# Tuning a minibinder against a PepSY-like protein

The target is a putative beta-lactamase-inhibitor-like, PepSY-like domain-containing protein from Saprospirales. The site studied here spans several strands and neighboring loops and helices, mixing hydrophobic and charged side chains.

Target sequence: MKYLMLITMLSFGILSTSCAQNQKAAPAAVQAAFKAKFPTVQKAKWDLEEEGEWEAEFKSGGKEMSANFKTDGTWMEMETKLEESNLPQAVKDAIAAQFAGYKAEEAALVETPAQPAAYEVELEKGDTTVEALFNADGTLLKQKTEKEDDDDGKGKGSDDKE

Starting binder, 93 residues: MSIKEEFEEFFKEFLAEAKIFEASGLGAGSFQDFRFLVNQVEVEAQELRNKSEGDEKAREKYDEMIAKIQKFQPNPDDLKELIEAAKEVKKLL

In silico complex, binder last:
């Protein structure tokens, strides 16, 4: 189960491009890059997240992980699911100070070529969700605030024509 | 599985991969692959630190390991320091 797929900061295309759950194997270049990066992992579930981006879901070292690659095999991102209680203490302190009243629901270690280690935390208070990215030292790098309610106010097909 | 058992299993994997990484050299691509394992060692160290509230001596050792992880660069001396710090943490378990 992918707890952070919906809210990850790198995957702004939360709306899949329709190839989600395609049983087609990932491209050879992507599979080769995955094997090179994770040589001990034998099985991964592949999804096409958005145009030109492939995601592997797998387990390694007893932890749930995902890794994203471009179709040509370029590595883009890796995530390791964490329990919130195991975030760095400086990050937990920053959450308490800057997001008082929020509850941490999801946490992950995020790795990219540009950011070798950052901590992504999903924080919730009422209908508000904040996706926050921290350095290990507790510095807030980015945040994105969203409401979880469905917005069926897209009246395109639902508007009665008169 | 206990925290000690989880750390010991991960630590064996980390050491085995560290030897492979050291033997193959510290190129950029090789560093990224090993960086994954280094980050996983930090994940375990943060868990151990989290569960050591009130034990200042243990927290000092976990913090020392975490600091070495966070400053780690792809060179043999940093690798040795990180391995030694991880062994010190193992002694606490």
């Amino acid at each position: 189960m992918k707890y952070l797929m919906l809210i990850t900061m790198l995957s702004f295309g939360i709306l899949s491009t329709s190839c989600a759950q395609n049983q087609k194997a990932a491209p050879a270049a992507v599979q080769a890059a995955f094997k090179a990066k994770f040589p001990t992992v034998q099985k991964a579930k592949w999804d096409l997240e958005e145009e030109g981006e492939w995601e592997a879901e797998f387990k390694s070292g007893g932890k749930e992980m995902s890794a994203n690659f471009k179709t040509d095999g370029t590595w883009m991102e890796m995530e390791t699911k964490l329990e919130e209680s195991n975030l760095p203490q400086a990050v937990k302190d920053a959450i308490a100070a800057q997001f008082a009243g929020y509850k941490a629901e999801e946490a992950a270690l995020v790795e990219t070529p540009a950011q070798p280690a950052a901590y992504e935390v999903e924080l919730e208070k009422g209908d508000t969700t904040v996706e926050a990215l921290f350095n290990a030292d507790g510095t807030l790098l980015k945040q994105k605030t969203e409401k979880e309610d469905d917005d069926d106010g897209k009246g395109k097909g639902s508007d009665d024509k008169e | 599985m206990s925290i000690k058992e989880e750390f010991e299993e991960f630590f064996k994997e980390f050491l085995a991969e560290a030897k492979i990484f050291e033997a193959s050299g510290l190129g950029a691509g090789s560093f990224q692959d090993f960086r994954f394992l280094v980050n996983q060692v930090e994940v375990e160290a943060q868990e151990l630190r989290n569960k050591s509230e009130g034990d200042e001596k243990a927290r000092e050792k976990y913090d020392e390991m975490i600091a070495k992880i966070q400053k780690f660069q792809p060179n043999p001396d940093d690798l040795k320091e990180l391995i030694e710090a991880a062994k010190e943490v193992k002694k606490l378990l």

The starting binder, which served as the first lead, met the target through helix 2. All structures and effects below come from computational prediction, and real binding could differ.

## 1. Q32->E and N39->H

On binder helix 2, Q32 rested against target W75, while N39 hydrogen-bonded to target E111 and the P116 backbone. The pair of swaps was predicted to be harmful. The variant could not be placed reliably, perhaps because histidine could not reproduce asparagine's hydrogen bonds. The starting design stayed.

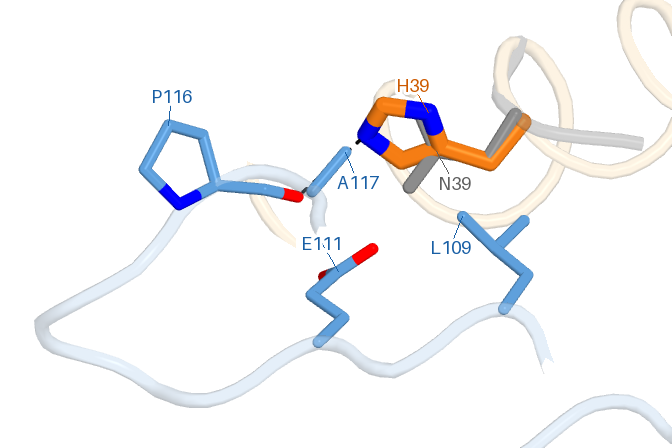
N39->H near target L109, E111 and P116, with the old side chain gray, the new one orange and target residues blue. Dashes in these pictures mark polar contacts in a single prediction; the discussion ignores those that don't recur across predictions.

## 2. F36->H and E47->I

In helix 2, F36 lay against target F38, M65 and M78, and E47 against target N86. These swaps were predicted to be very helpful, and the variant became the current lead.

H36 kept F38 and M78, gave up M65 and hydrogen-bonded to target E111. I47 still touched N86, while binder Q40 lost target M65. A polar ring plausibly suits this border between hydrophobic and acidic residues, although I47 may share the credit.

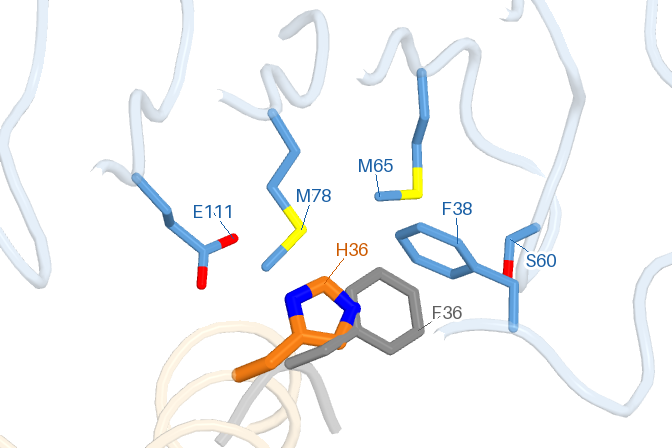
F36->H among target F38, M65, M78 and E111.

## 3. A16->I, E17->M and Q32->N

A16 and E17, on binder helix 1, had no stable target contacts; Q32 touched target W75. The prediction was strongly helpful, and all three swaps were carried forward.

I16 reached target T40 and M17 reached target P39, while N32 retained W75. Binder Q70 lost target A136. The longer hydrophobic side chains probably extended the interface by covering the P39–T40 loop.

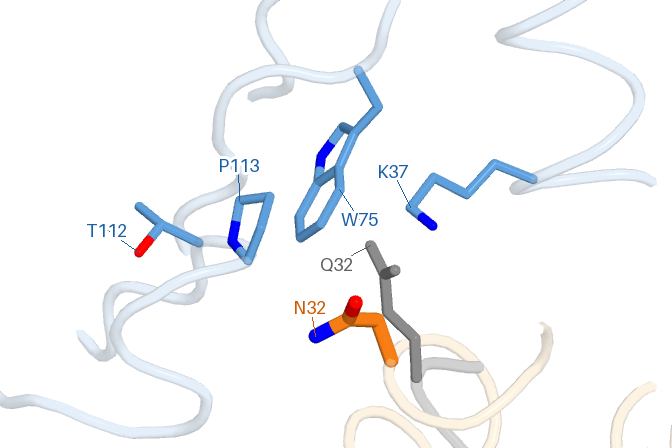
Q32->N beside target K37, W75 and P113.

## 4. E9->R, I16->T and V43->E

Binder E9 touched target G62, I16 touched T40, and V43 sat against target K63 and L82. Together the swaps were predicted to be very harmful, so the current lead stood. No dependable binding arrangement emerged. Putting a charge against L82 may have been costly, as may reversing E9 or shrinking I16.

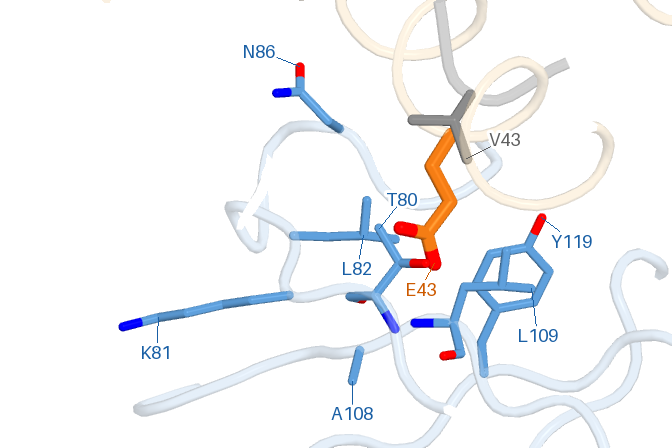
V43->E near target T80, L82 and L109, with the variant overlaid on the earlier pose.

## 5. E6->M, F10->D and N50->F

On helix 1, E6 and F10 touched target G62 and G61, respectively. On helix 2, N50 hydrogen-bonded to target N86 and the S85 backbone. Considerable harm was predicted, and the swaps were dropped. The binder's position became uncertain. Phenylalanine cannot supply N50's side-chain hydrogen bonds, and aspartate offers little of F10's nonpolar surface.

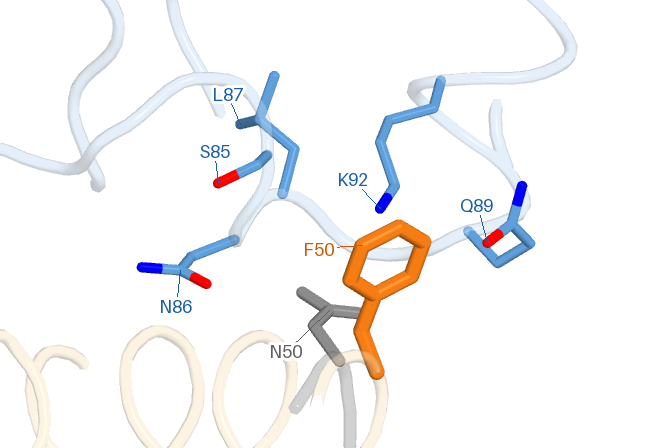
N50->F near target S85 and N86, with the variant superimposed on the earlier pose.

## 6. M17->Y and N50->T

Binder M17 covered target P39, and N50 bonded to target S85 and N86. This variant was set aside because its swaps were predicted to be highly harmful.

Y17 spread across target F38, P39 and T40, and binder E13 gained contact with target G61, but T50 only grazed S85. Losing N50's hydrogen bonds may have outweighed the broader coverage.

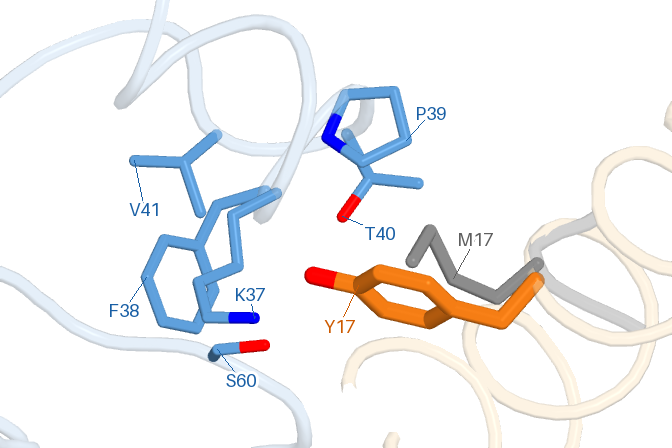
M17->Y beside target F38, P39 and T40.

## 7. R35->Y, E44->R and Q46->M

Along helix 2, R35 touched target P116, E44 formed a salt bridge with target K63, and Q46 touched target P88. The combination was predicted to be very harmful and was discarded. It had no trustworthy placement. One likely problem was arginine at 44, which would repel the lysine that glutamate had attracted.

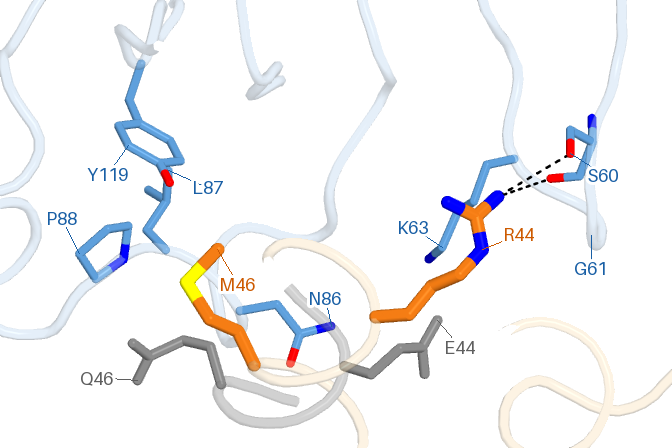
Q46->M and E44->R near target K63, P88 and Y119.

## 8. N32->Q, D33->N and H36->F

Binder N32 touched target W75, D33 paired with target K37, and H36 contacted target F38, M78 and E111. The swaps were predicted to do substantial harm, leaving the current lead in place.

Q32 kept W75 and added a backbone hydrogen bond to K37. N33 touched K37 without a salt bridge, F36 regained target M65 but lost E111, and binder V43 lost target K63. The missing salt bridge and E111 hydrogen bond probably mattered more than the gains.

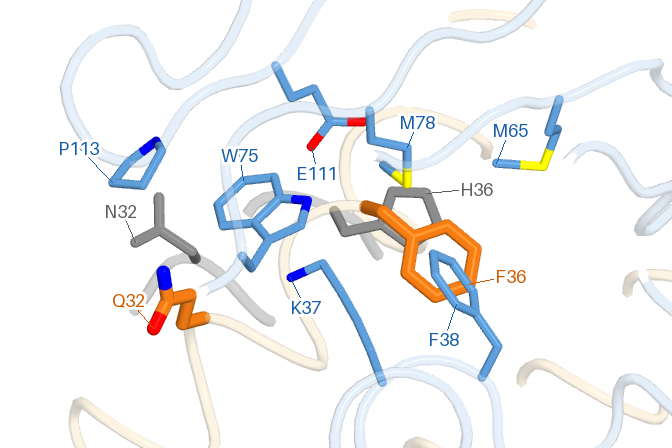
H36->F and N32->Q near target K37, F38, W75 and E111.

## 9. E9->Q, F10->W and Q40->Y

Binder E9 and F10 lay against the target's G61–G62 loop, and Q40 hydrogen-bonded to target T80. The predicted effect was severely harmful, and none was kept. With no reliable structure of the complex, crowding by the larger rings is only a possible explanation.

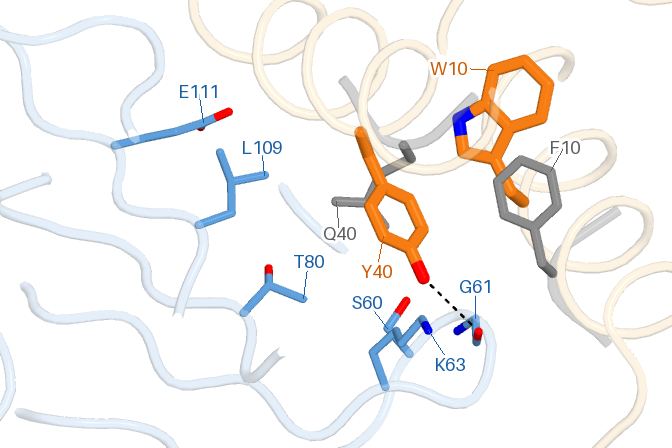
Q40->Y and F10->W near target G61, K63 and T80.

## 10. E13->Q, D33->S and N50->H

Binder E13 hydrogen-bonded to target S60 and the G61 backbone. D33 paired with target K37, and N50 bonded to target S85 and N86. These swaps were also predicted to be very harmful and were abandoned.

Q13 merely brushed the target's K37–T40 stretch, S33 scarcely reached K37, and H50 touched S85 without hydrogen bonding. Binder R35 lost target P116. Removing polar anchors on both helices probably let the binder shift.

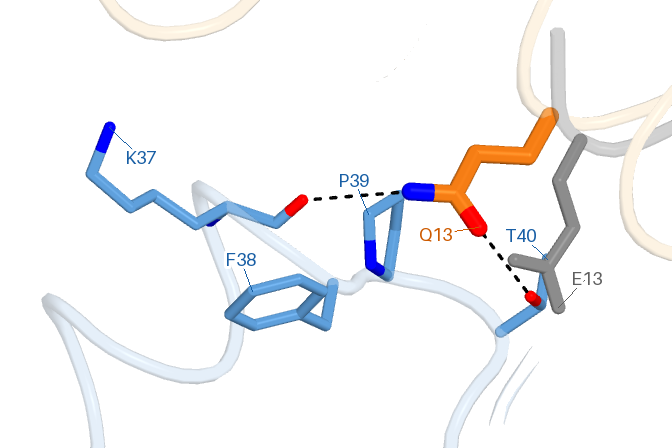
E13->Q near target K37, F38, P39 and T40, with the old binder overlaid on the new pose.

## 11. E6->P and F10->Q

Binder E6 touched target G62, and F10 touched target G61. The pair was predicted to be deeply harmful, so the current lead remained.

P6 made only faint contact with G61. Q10 kept G61, binder Q10 and Q40 both hydrogen-bonded to target K63, and binder Q70 regained target A136. These contacts do not explain the decline; proline may have disturbed helix 1.

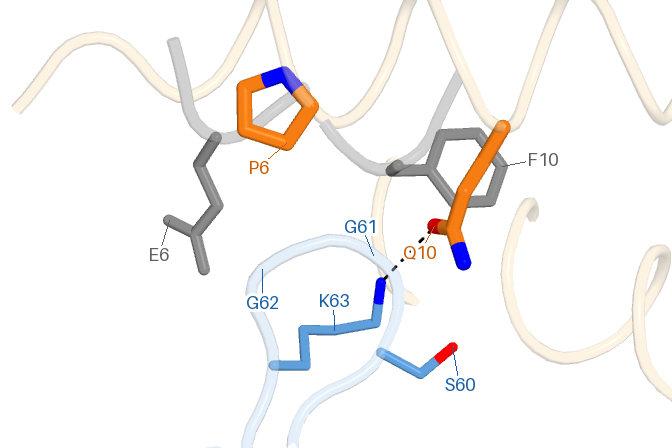
F10->Q and E6->P beside target G61, G62 and K63.

## 12. M17->L, V43->E and R49->V

Binder M17 touched target P39, V43 met target K63 and L82, and R49 lightly contacted target Q89. A strongly harmful prediction ruled this set out. As in variant 4, the placement was unreliable, which casts suspicion on the shared V43->E without isolating it.

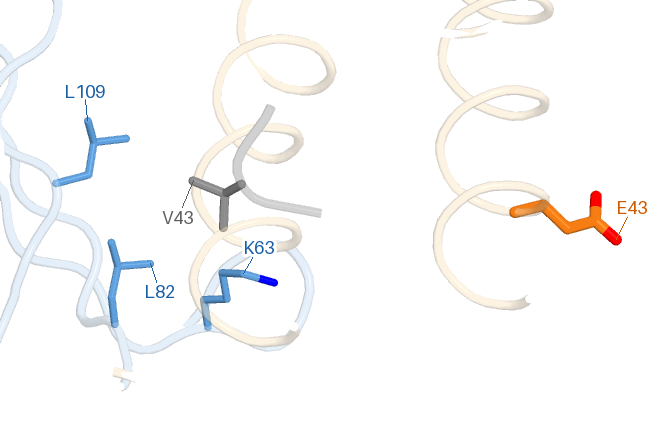
V43->E near target K63, L82 and L109, with the variant laid over the earlier pose.

## 13. F10->H, Q40->L and Q70->Y

Binder F10 touched target G61, Q40 bonded to target T80, and Q70 on helix 3 skimmed target A136. The swaps were predicted to be very harmful and were not retained. The binding geometry was uncertain. Leucine's inability to hydrogen-bond to T80 may have contributed, as may the loss of F10.

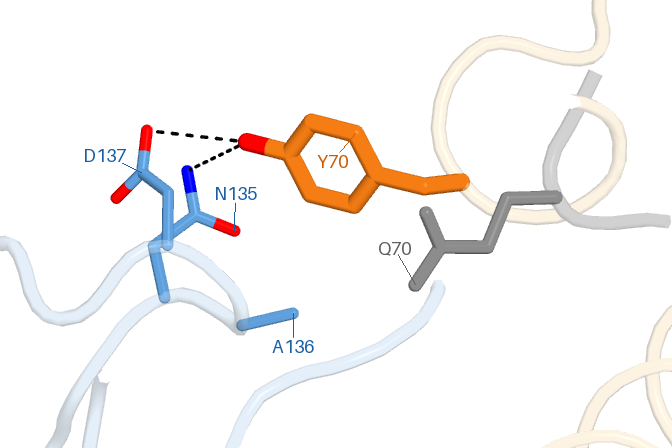
Q70->Y near target N135, A136 and D137.

## 14. F10->E and Q46->L

Binder F10 rested on target G61, and Q46 on target P88. Predicted to be highly harmful, this pair left the current lead unchanged.

L46 touched both P88 and target Y119, while E10 hardly reached G61 or target K63. Binder Q40 gained target K63 and M65, and binder E42 bonded to Y119, but the salt bridge from binder D33 to target K37 vanished. That loss, or the removal of F10, may have outweighed the additions.

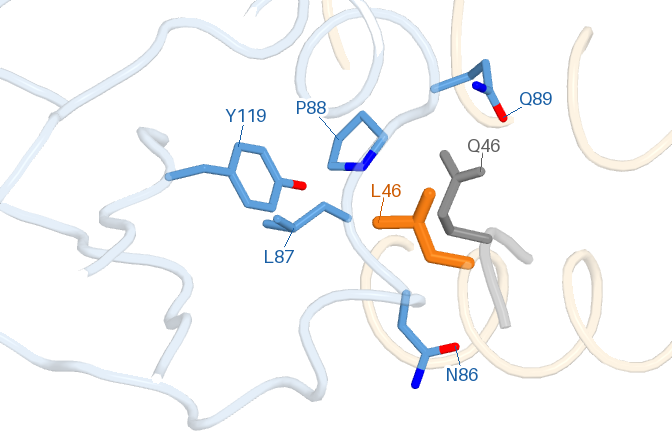
Q46->L beside target P88 and Y119.

## 15. S30->G, R35->H and V89->S

Binder S30 on helix 2 and V89 on helix 4 had no persistent target contacts; R35 touched target P116. The swaps were predicted to be helpful, and this variant became the current lead.

H35 kept P116, G30 and S89 still made no stable contact, and binder E13 gained contact with target G61. These small changes leave the benefit largely unexplained.

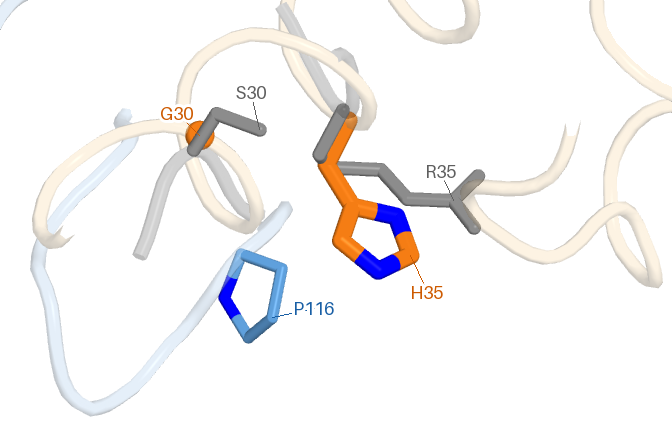
R35->H and S30->G, with target P116.

## What the predictions favor

Variant 15 was the best design, predicted to be far better than the start and to have a confidently modelled interface. It carried A16->I, E17->M, S30->G, Q32->N, R35->H, F36->H, E47->I and V89->S.

Final sequence: MSIKEEFEEFFKEFLIMAKIFEASGLGAGGFNDFHHLVNQVEVEAQILRNKSEGDEKAREKYDEMIAKIQKFQPNPDDLKELIEAAKESKKLL

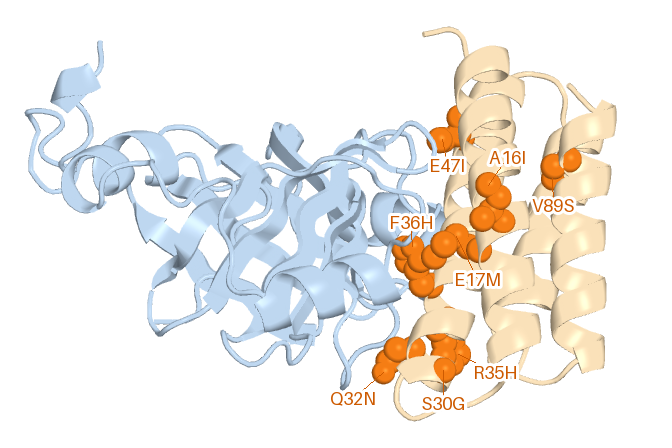
The final complex, with the target pale blue, the binder pale orange and changed side chains as orange spheres.

Because swaps came in groups, each positional preference is an inference. On binder helix 2, the predictions favor H36 and N39 bonding to target E111, acidic D33 and E44 facing target K37 and K63, and amides at 40 and 50 bonding to target T80 and N86. They also favor compact, hydrophobic V43 against target L82, with N32, H35 and I47 covering target W75, P116 and N86.

On helix 1, they favor hydrophobic I16 and M17, alongside I20, over the target's P39–T40 loop, with E13 bonding to target T40 and S60 and E6 pairing with target K63. Binder F10 seems worth keeping despite having no steady contact in the final model, since every variant replacing it fared much worse.

The predictions argue against a charge at binder position 43, a positive residue at 44, proline within helix 1, and giving up established hydrogen bonds or salt bridges for extra surface contact.